The starting design was a 118-residue nanobody for which modelling found no reliable resting place on its target, a T2SS substrate NttA domain-containing protein from Pseudomonadota. All structures here were computed, and the binding effects estimated from them have not been tested experimentally.

Target: MNVFNFGRMAGCLFLTVSIPAMANEVSREDWMNGMATALPAYFCKSDQYFRQCFNVTQIECEEMALSTTRICLAQNKNKLPAKLAMPDDGRQWGTVIGRCAGSAYGVSLHKKAVNSSKCNNADNWK

Starting nanobody: QVQLVESGGGLVQAGGSLRLSCVVSGSIDDNANRGWYRQAPGKQRELVAAIVTDDLTLYVDSVKGRFTISKDNAKKTVYLQMNSLKPEDTADYFCNLLNFFNRGLSVWGQGTQVTVSS

Modelled complex:
């Protein structure tokens, strides 16, 4: 049982994105566009795991995170509901996309992974 | 503790095929990615293929179209089908379970040697 859930990090970020508080539904297309912006921005903040635990510049981080987010969104497009009920669908699907994008990021940048006690312990990262 | 045992390596002529197998003992973490890496003499270990989700696999460009990674969850086995082998594919091949959210939980096998003669 995982103490640290990567998808919860992505879901939390999505829930703080500027989605109108009055809208209870977001179209799949609008949600996917929002995620393509929000996930790279979140992953690549200077204090985040994907920035600190890979030997990358800000630009390299953002480019890879965007690429993996787009791949993961495309892979899940047909499974996404045509309209997402916020916040619950945003949390659920943000977890799915965030886990996929983070894993693909790590695989793609494996040669740049920083091997340190801080980076190797999930308890150090939110 | 999780252990990985690779098999299926050997000597093969260029153009030939091999199927590598990796049997996992123990429980597989939901966040762990099944992968194959290789290391040629004097080079750093490099990604060959990884299963990111049931629907998403990633390959290094030099093996795309020739190699296929797959899994059999019932047998707890990860496979690498290697077709159209080239001398440049000569390396030690390592199976792994990588957890990029807690790398203390990542697991590597002992490796299996693939030698491709011209």
């Amino acid at each position: 049982m995982n103490v640290f859930n990567f998808g919860r990090m992505a879901g939390c970020l999505f829930l703080t994105v500027s989605i109108p508080a009055m809208a209870n539904e977001v179209s799949r297309e609008d949600w996917m566009n929002g995620m393509a912006t929000a996930l790279p921005a979140y992953f690549c903040k200077s204090d985040q795991y994907f920035r600190q635990c890979f030997n990358v510049t800000q630009i390299e981080c953002e480019e890879m995170a965007l690429s993996t987010t787009r791949i993961c969104l495309a892979q899940n497009k047909n499974k996404l509901p045509a309209k997402l009920a916020m916040p619950d669908d945003g949390r659920q699907w943000g977890t799915v996309i965030g886990r996929c994008a983070g894993s693909a990021y790590g695989v793609s940048l494996h040669k740049k992974a920083v091997n340190s006690s801080k980076c190797n312990n999930a308890d150090n990262w939110k | 503790q999780v252990q990985l045992v690779e098999s299926g390596g050997g000597l093969v002529q260029a153009g030939g095929s091999l199927r590598l197998s990796c049997v996992v003992s123990g429980s597989i973490d939901d966040n762990a990615n099944r992968g194959w890496y290789r290391q040629a003499p004097g080079k750093q270990r490099e990604l060959v293929a990884a299963i990111v989700t049931d629907d998403l696999t990633l390959y290094v460009d030099s093996v795309k179209g020739r190699f296929t990674i797959s899994k059999d969850n019932a047998k707890k086995t990860v496979y690498l089908q290697m077709n159209s082998l080239k001398p440049e594919d000569t390396a030690d091949y390592f199976c792994n379970l990588l957890n990029f959210f807690n790398r203390g939980l990542s697991v590597w096998g002992q490796g299996t040697q693939v030698t491709v003669s011209s």

Numbering is sequential along each chain and follows no antibody scheme. Each mutant was built on the reference, the best design up to that point.

## Mutant 1

The binder's CDR3 took three substitutions: Phe100 to Trp, Arg103 to Ser and Gly104 to Glu. The original residues had no dependable contacts. With these changes, the model suggested, the binder might well bind less avidly. Its placement stayed uncertain, leaving no structural explanation, and the start remained the reference.

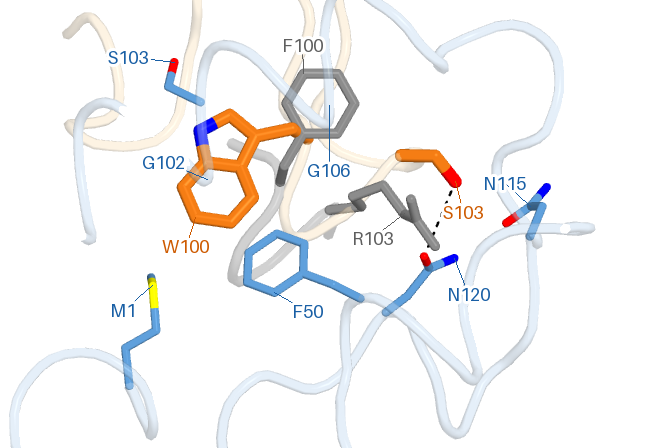
Phe100 to Trp and Arg103 to Ser with target residues including Phe50, Ser103 and Asn120, showing old side chains in gray, new ones in orange and the target in blue. Dashes in these pictures mark polar contacts in a single prediction; a bond that most other predictions lack is treated as absent in the text.

## Mutant 2

Binder Ala32 went to Ser in CDR1 and Ser106 to Gly in CDR3, again from positions without known partners. What the pair did to predicted binding was weaken it. No trustworthy pose emerged to show why, and both were dropped.

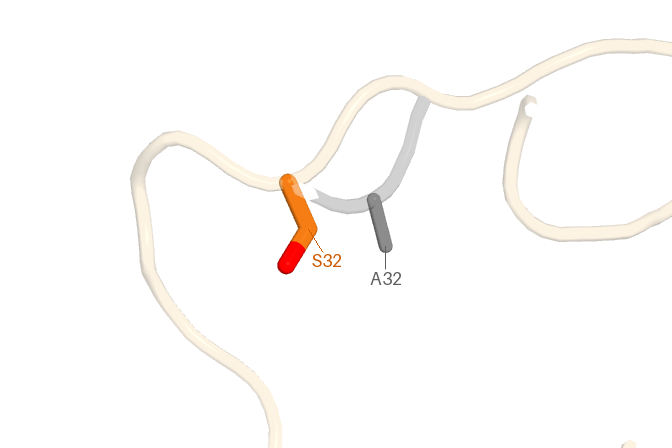
Ala32 to Ser, with the old binder laid onto the new pose and no target residue close enough to draw.

## Mutant 3

Each binder loop received one substitution: Asp29 to Ser in CDR1, Leu56 to Val in CDR2 and Asn99 to Glu in CDR3. None had an established contact. Under these changes, predicted affinity went up sharply, and the mutant became the reference.

The binder now had a credible pose. Val56 lay against the target's helical Gln75 and Cys100, while Ser29 and Glu99 made no lasting contact. Compact valine may have suited that surface better than leucine, although its contribution was not isolated.

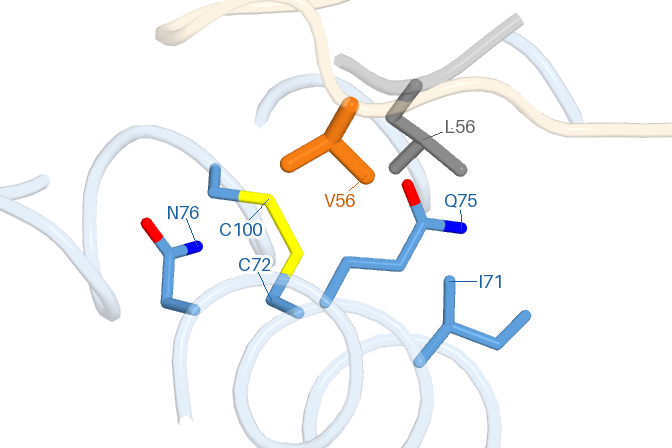
Leu56 to Val with target Ile71, Cys72, Gln75, Asn76 and Cys100.

## Mutant 4

The binder substitutions were Ser29 to Glu, Asn31 to Arg and Phe100 to Tyr. Ser29 had no regular partner, and Asn31 hydrogen-bonded to target Arg99. Phe100 rested on target Tyr49, Ser103 and Gly106, with a backbone hydrogen bond to Tyr49.

The prediction flagged little if any change in affinity, so the reference stood. Glu29 and Arg31 found no steady partners, and Tyr100 only grazed target Tyr49, Arg99 and Ser103. The lost contacts were apparently dispensable or compensated.

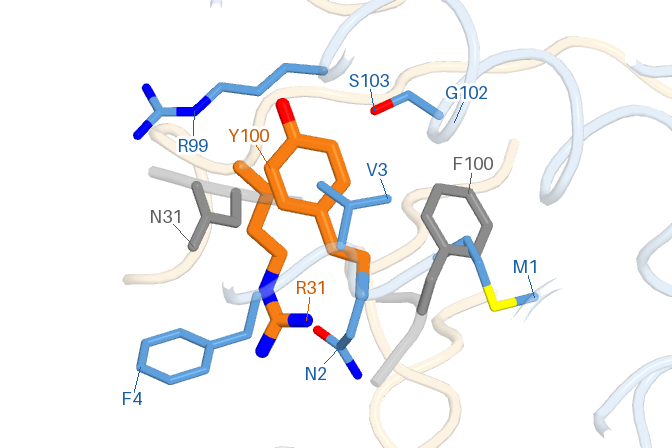
Phe100 to Tyr and Asn31 to Arg with target residues including Phe4, Arg99 and Ser103.

## Mutant 5

Binder Asn31, the partner of target Arg99, went to Asp. CDR2's Thr57, whose backbone hydrogen-bonded to target Gln75, went to Pro. With both, the binder was expected to bind far less avidly, and they were discarded.

The pose became unreliable. Proline restricts the backbone and lacks an amide hydrogen, so it may have disturbed the Gln75 bond, though Asp31 could also have contributed.

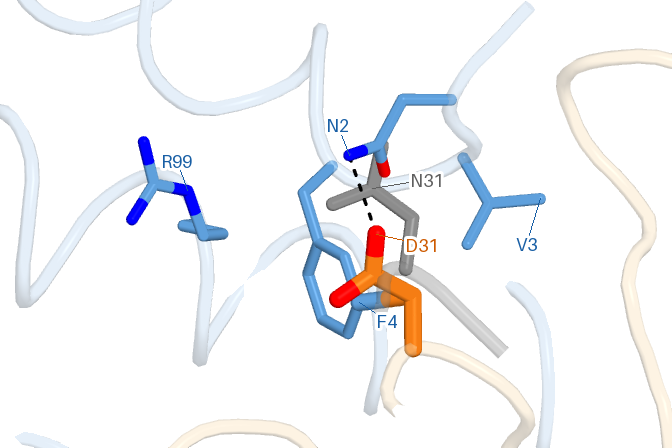
Asn31 to Asp with target Asn2, Val3, Phe4 and Arg99.

## Mutant 6

Binder Ser29 went to His and Arg103 to Tyr. The serine had no steady contact, while the arginine hydrogen-bonded to target Tyr49 and leaned on Ala113. The modelled effect was to weaken binding greatly, and the reference was kept. No dependable pose survived. A large, rigid ring may have fitted poorly at 103, but the histidine was not tested separately.

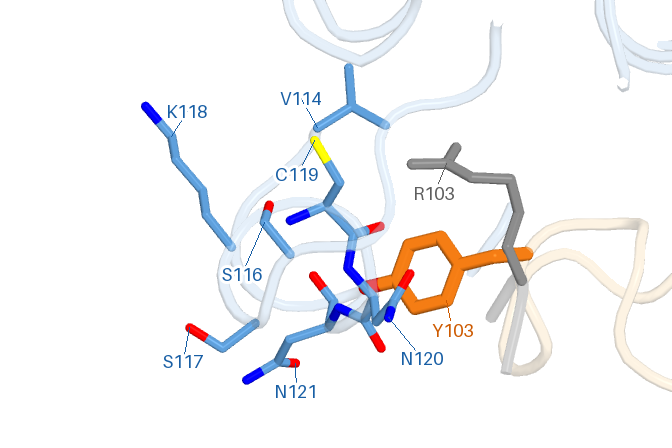
Arg103 to Tyr, laid onto the earlier design's pose, with target residues including Val114, Cys119 and Asn120.

## Mutant 7

In the binder's CDR2, Ala50 and Leu58 each went to Ile. Ala50 had brushed target Val107, and Leu58 had nestled against target Ile71, Ala104 and Val107. Under this pair, computed affinity went down steeply, and neither was retained. The binder lost its defined position. Extra bulk at 50 or altered branching at 58 could have spoiled the fit to this hydrophobic patch.

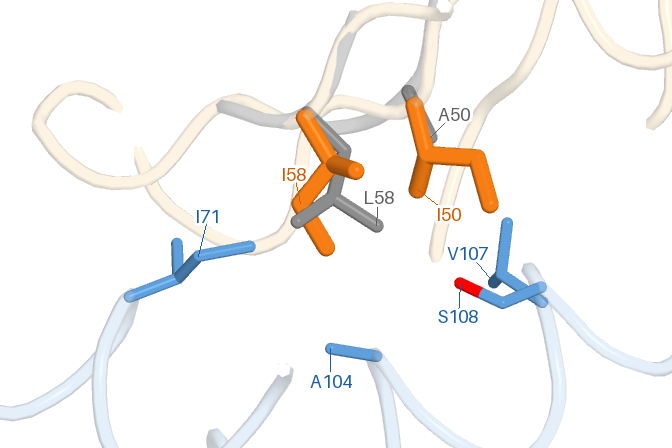
Leu58 to Ile and Ala50 to Ile, laid onto the earlier design's pose, with target Ile71, Ala104, Val107 and Ser108.

## Mutant 8

Binder Val56, which sat on target Gln75 and Cys100, went to Lys. CDR3's Phe101, which met target Phe4, Tyr49, Ala122 and Trp125, went to Ile. The model flagged a possible large affinity loss, so the reference held. Placement was again uncertain. Either a long, charged side chain at a compact site or the removal of a ring from aromatic surroundings could have been responsible.

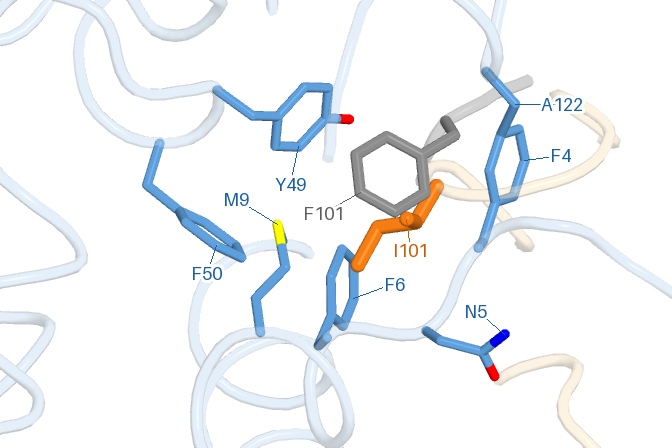
Phe101 to Ile, laid onto the earlier design's pose, with target residues including Phe4, Tyr49, Phe50 and Ala122.

## Mutant 9

The only substitution was binder Leu58 to Val, at the contact with target Ile71, Ala104 and Val107. With it, the binder was predicted to bind much less avidly, and leucine stayed.

One change had sufficed to unsettle the pose. Valine is shorter than leucine and, like isoleucine, branches next to the backbone. The patch therefore seemed to require leucine's shape as well as its hydrophobicity.

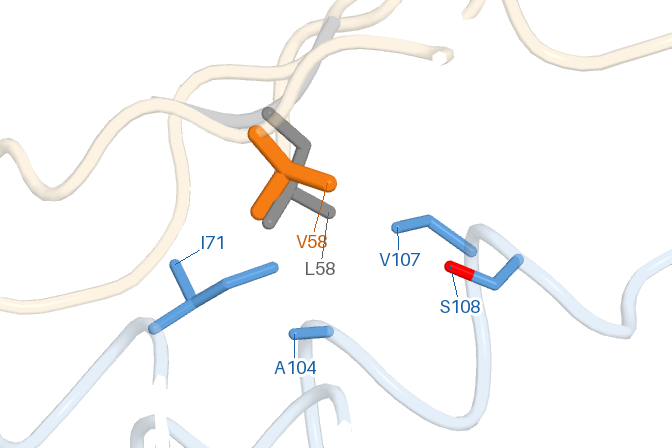
Leu58 to Val with target Ile71, Ala104, Val107 and Ser108.

## Mutant 10

Binder Asn33 went to Arg, Val56 to Thr and Leu58 to Ile. Asn33 had touched target Val107, Val56 had covered target Gln75 and Cys100, and Leu58 had occupied the hydrophobic patch. What the trio did to computed binding was weaken it severely, and it was rejected. No convincing pose remained. Added charge, added polarity and altered branching were all plausible causes that could not be separated.

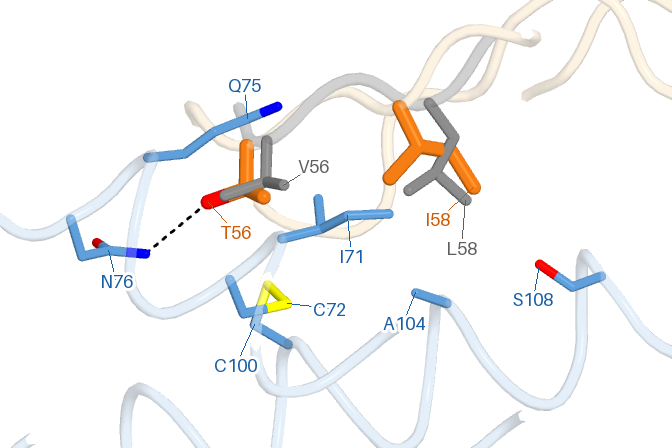
Val56 to Thr and Leu58 to Ile with target residues including Ile71, Gln75, Cys100 and Ala104.

## Mutant 11

Binder Asn33, beside target Val107, went to Pro. CDR2's Thr53, hydrogen-bonded to the backbone of target Cys100, went to Lys. Under these substitutions, predicted affinity fell a long way, leaving the reference unchanged. The model could no longer seat the binder reliably. Proline may have distorted CDR1, or lysine may have been too long for a site so near the target helix.

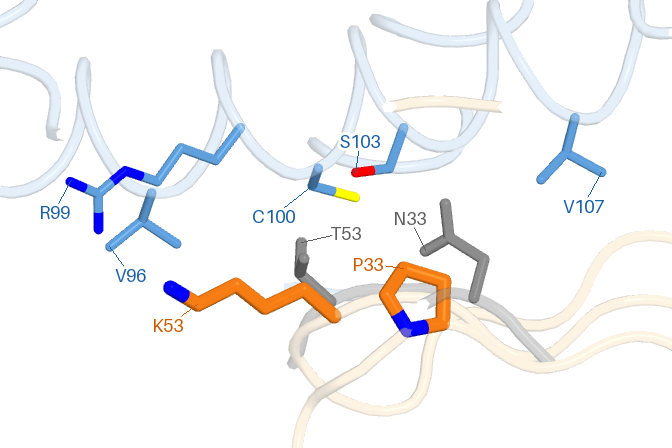
Thr53 to Lys and Asn33 to Pro with target residues including Arg99, Cys100, Ser103 and Val107.

## Mutant 12

Binder Thr57, with its backbone hydrogen bond to target Gln75, went to Glu. The prediction flagged a possible affinity loss, and threonine was kept. The bond persisted, and binder Val52 even gained contact with target Ala104, so the contacts did not explain the decline.

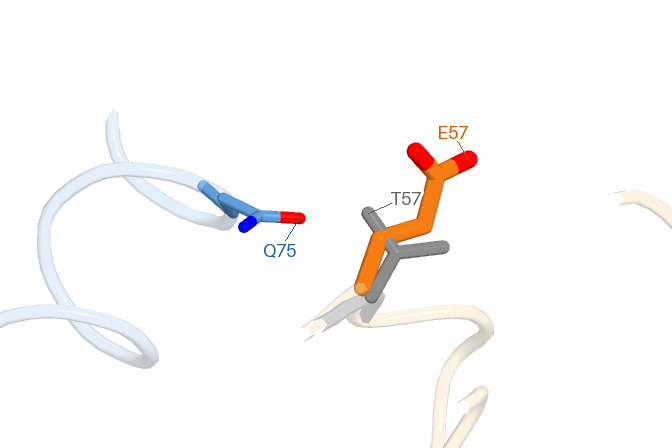
Thr57 to Glu with target Gln75.

## Mutant 13

Binder Gly104, in faint contact with target Asn120, went to Asn. With this substitution, the model indicated, the binder might well bind more avidly, and it became the reference.

Asn104 also only skimmed Asn120, but binder Phe101 gained a backbone-to-backbone hydrogen bond with target Ala122. Replacing flexible glycine may have helped indirectly by steadying CDR3.

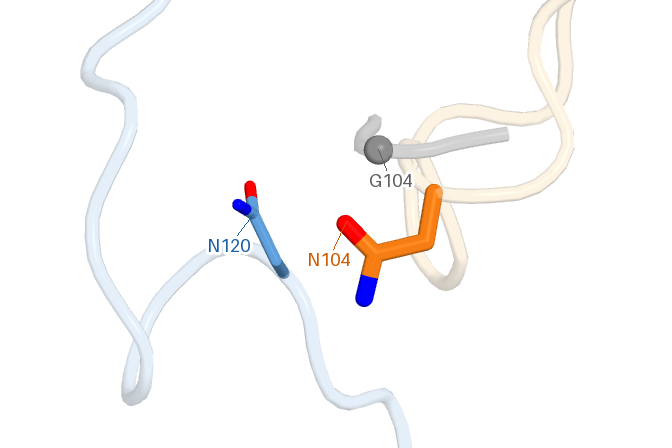
Gly104 to Asn with target Asn120.

## Mutant 14

Binder Thr53 went to Ser and Arg103 to Pro. Thr53 had touched target Arg99 and bonded to the Cys100 backbone. Arg103 had rested on target Ala113 and hydrogen-bonded to Tyr49, Asn120 and the Val114 backbone. The predicted effect was to strengthen binding, and both were carried forward.

Ser53 lay against target Cys100, and Pro103 tucked among target Phe54, Gly106, His110 and Ala113. Binder Asp55 gained a salt bridge to target Lys79, binder Asn102 a hydrogen bond to target Asn120, and binder Val52 contact with target Ala104. Binder Phe100 and Phe101 lost their backbone bonds to target Tyr49 and Ala122. Compact packing and the new polar contacts may have outweighed the losses, though neither substitution could be credited alone.

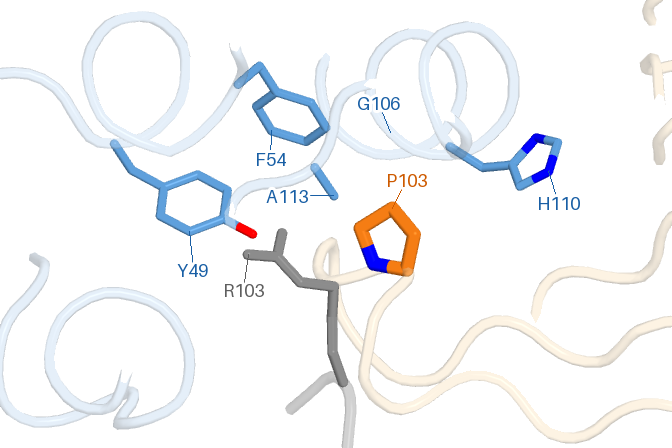
Arg103 to Pro, with the old binder laid onto the new pose, beside target Tyr49, Phe54, Gly106, His110 and Ala113.

## Mutant 15

Binder Ile28, a CDR1 residue without steady contacts, went to Val. CDR3's Leu98, which pressed on target Gly106 and Val107, went to Gly. Under this pair, predicted affinity went up, making this the reference.

Neither new residue kept a regular contact. Binder Leu105 now reached target Asn120, while framework Tyr37 lost its hydrogen bond to the target's Val107 backbone. Removing the leucine may have let CDR3 settle differently, but the contacts gave no clear explanation.

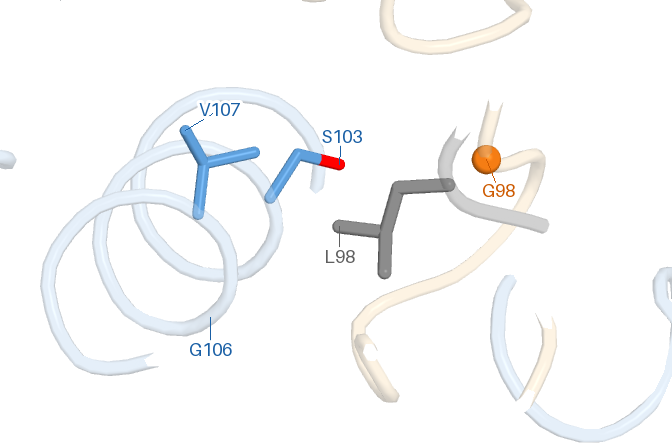
Leu98 to Gly with target Ser103, Gly106 and Val107.

## What the predictions favored

Mutant 15 was the best design overall, with a confidently modelled interface and far stronger predicted binding than the start. It combined the substitutions of mutants 3, 13, 14 and 15.

Final nanobody: QVQLVESGGGLVQAGGSLRLSCVVSGSVSDNANRGWYRQAPGKQRELVAAIVSDDVTLYVDSVKGRFTISKDNAKKTVYLQMNSLKPEDTADYFCNLGEFFNPNLSVWGQGTQVTVSS

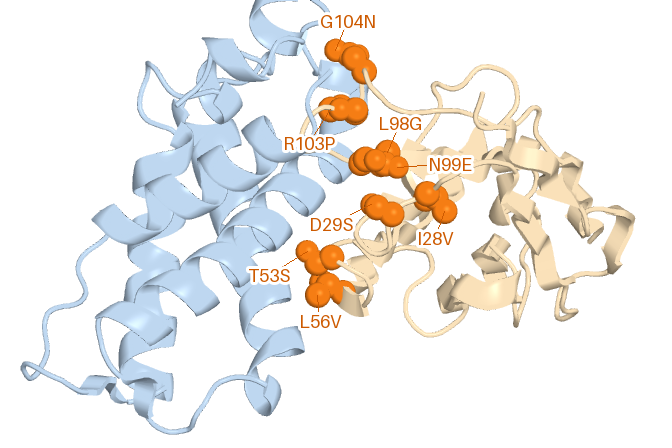
The final complex, with the target pale blue, the binder pale orange and side chains that differ from the start as orange spheres.

The predictions favored close packing on a largely helical target surface. The clearest preference was for leucine at binder position 58, against target Ile71, Ala104 and Val107. CDR2 also carried compact Val56 and small Ser53 against target Cys100, Thr57 with its backbone bond to target Gln75, and acidic Asp55 opposite target Lys79.

In CDR3, the favored arrangement set aromatic Phe101 among target Phe6, Met9, Tyr49 and Phe50, and compact Pro103 beside target Phe54 and His110. Polar Asn102 and Asn104 hydrogen-bonded to target Asn120 and the Val114 backbone, respectively. Framework Tyr37, Gln44 and Leu47 added packing on target His110, Lys111 and Val107.

The predictions argued most directly against valine at binder position 58 and glutamate at 57. Isoleucine at 50, 58 or 101, lysine at 53 or 56, proline at 33 or 57, and tyrosine at 103 also warranted caution, although each was tested only alongside other substitutions.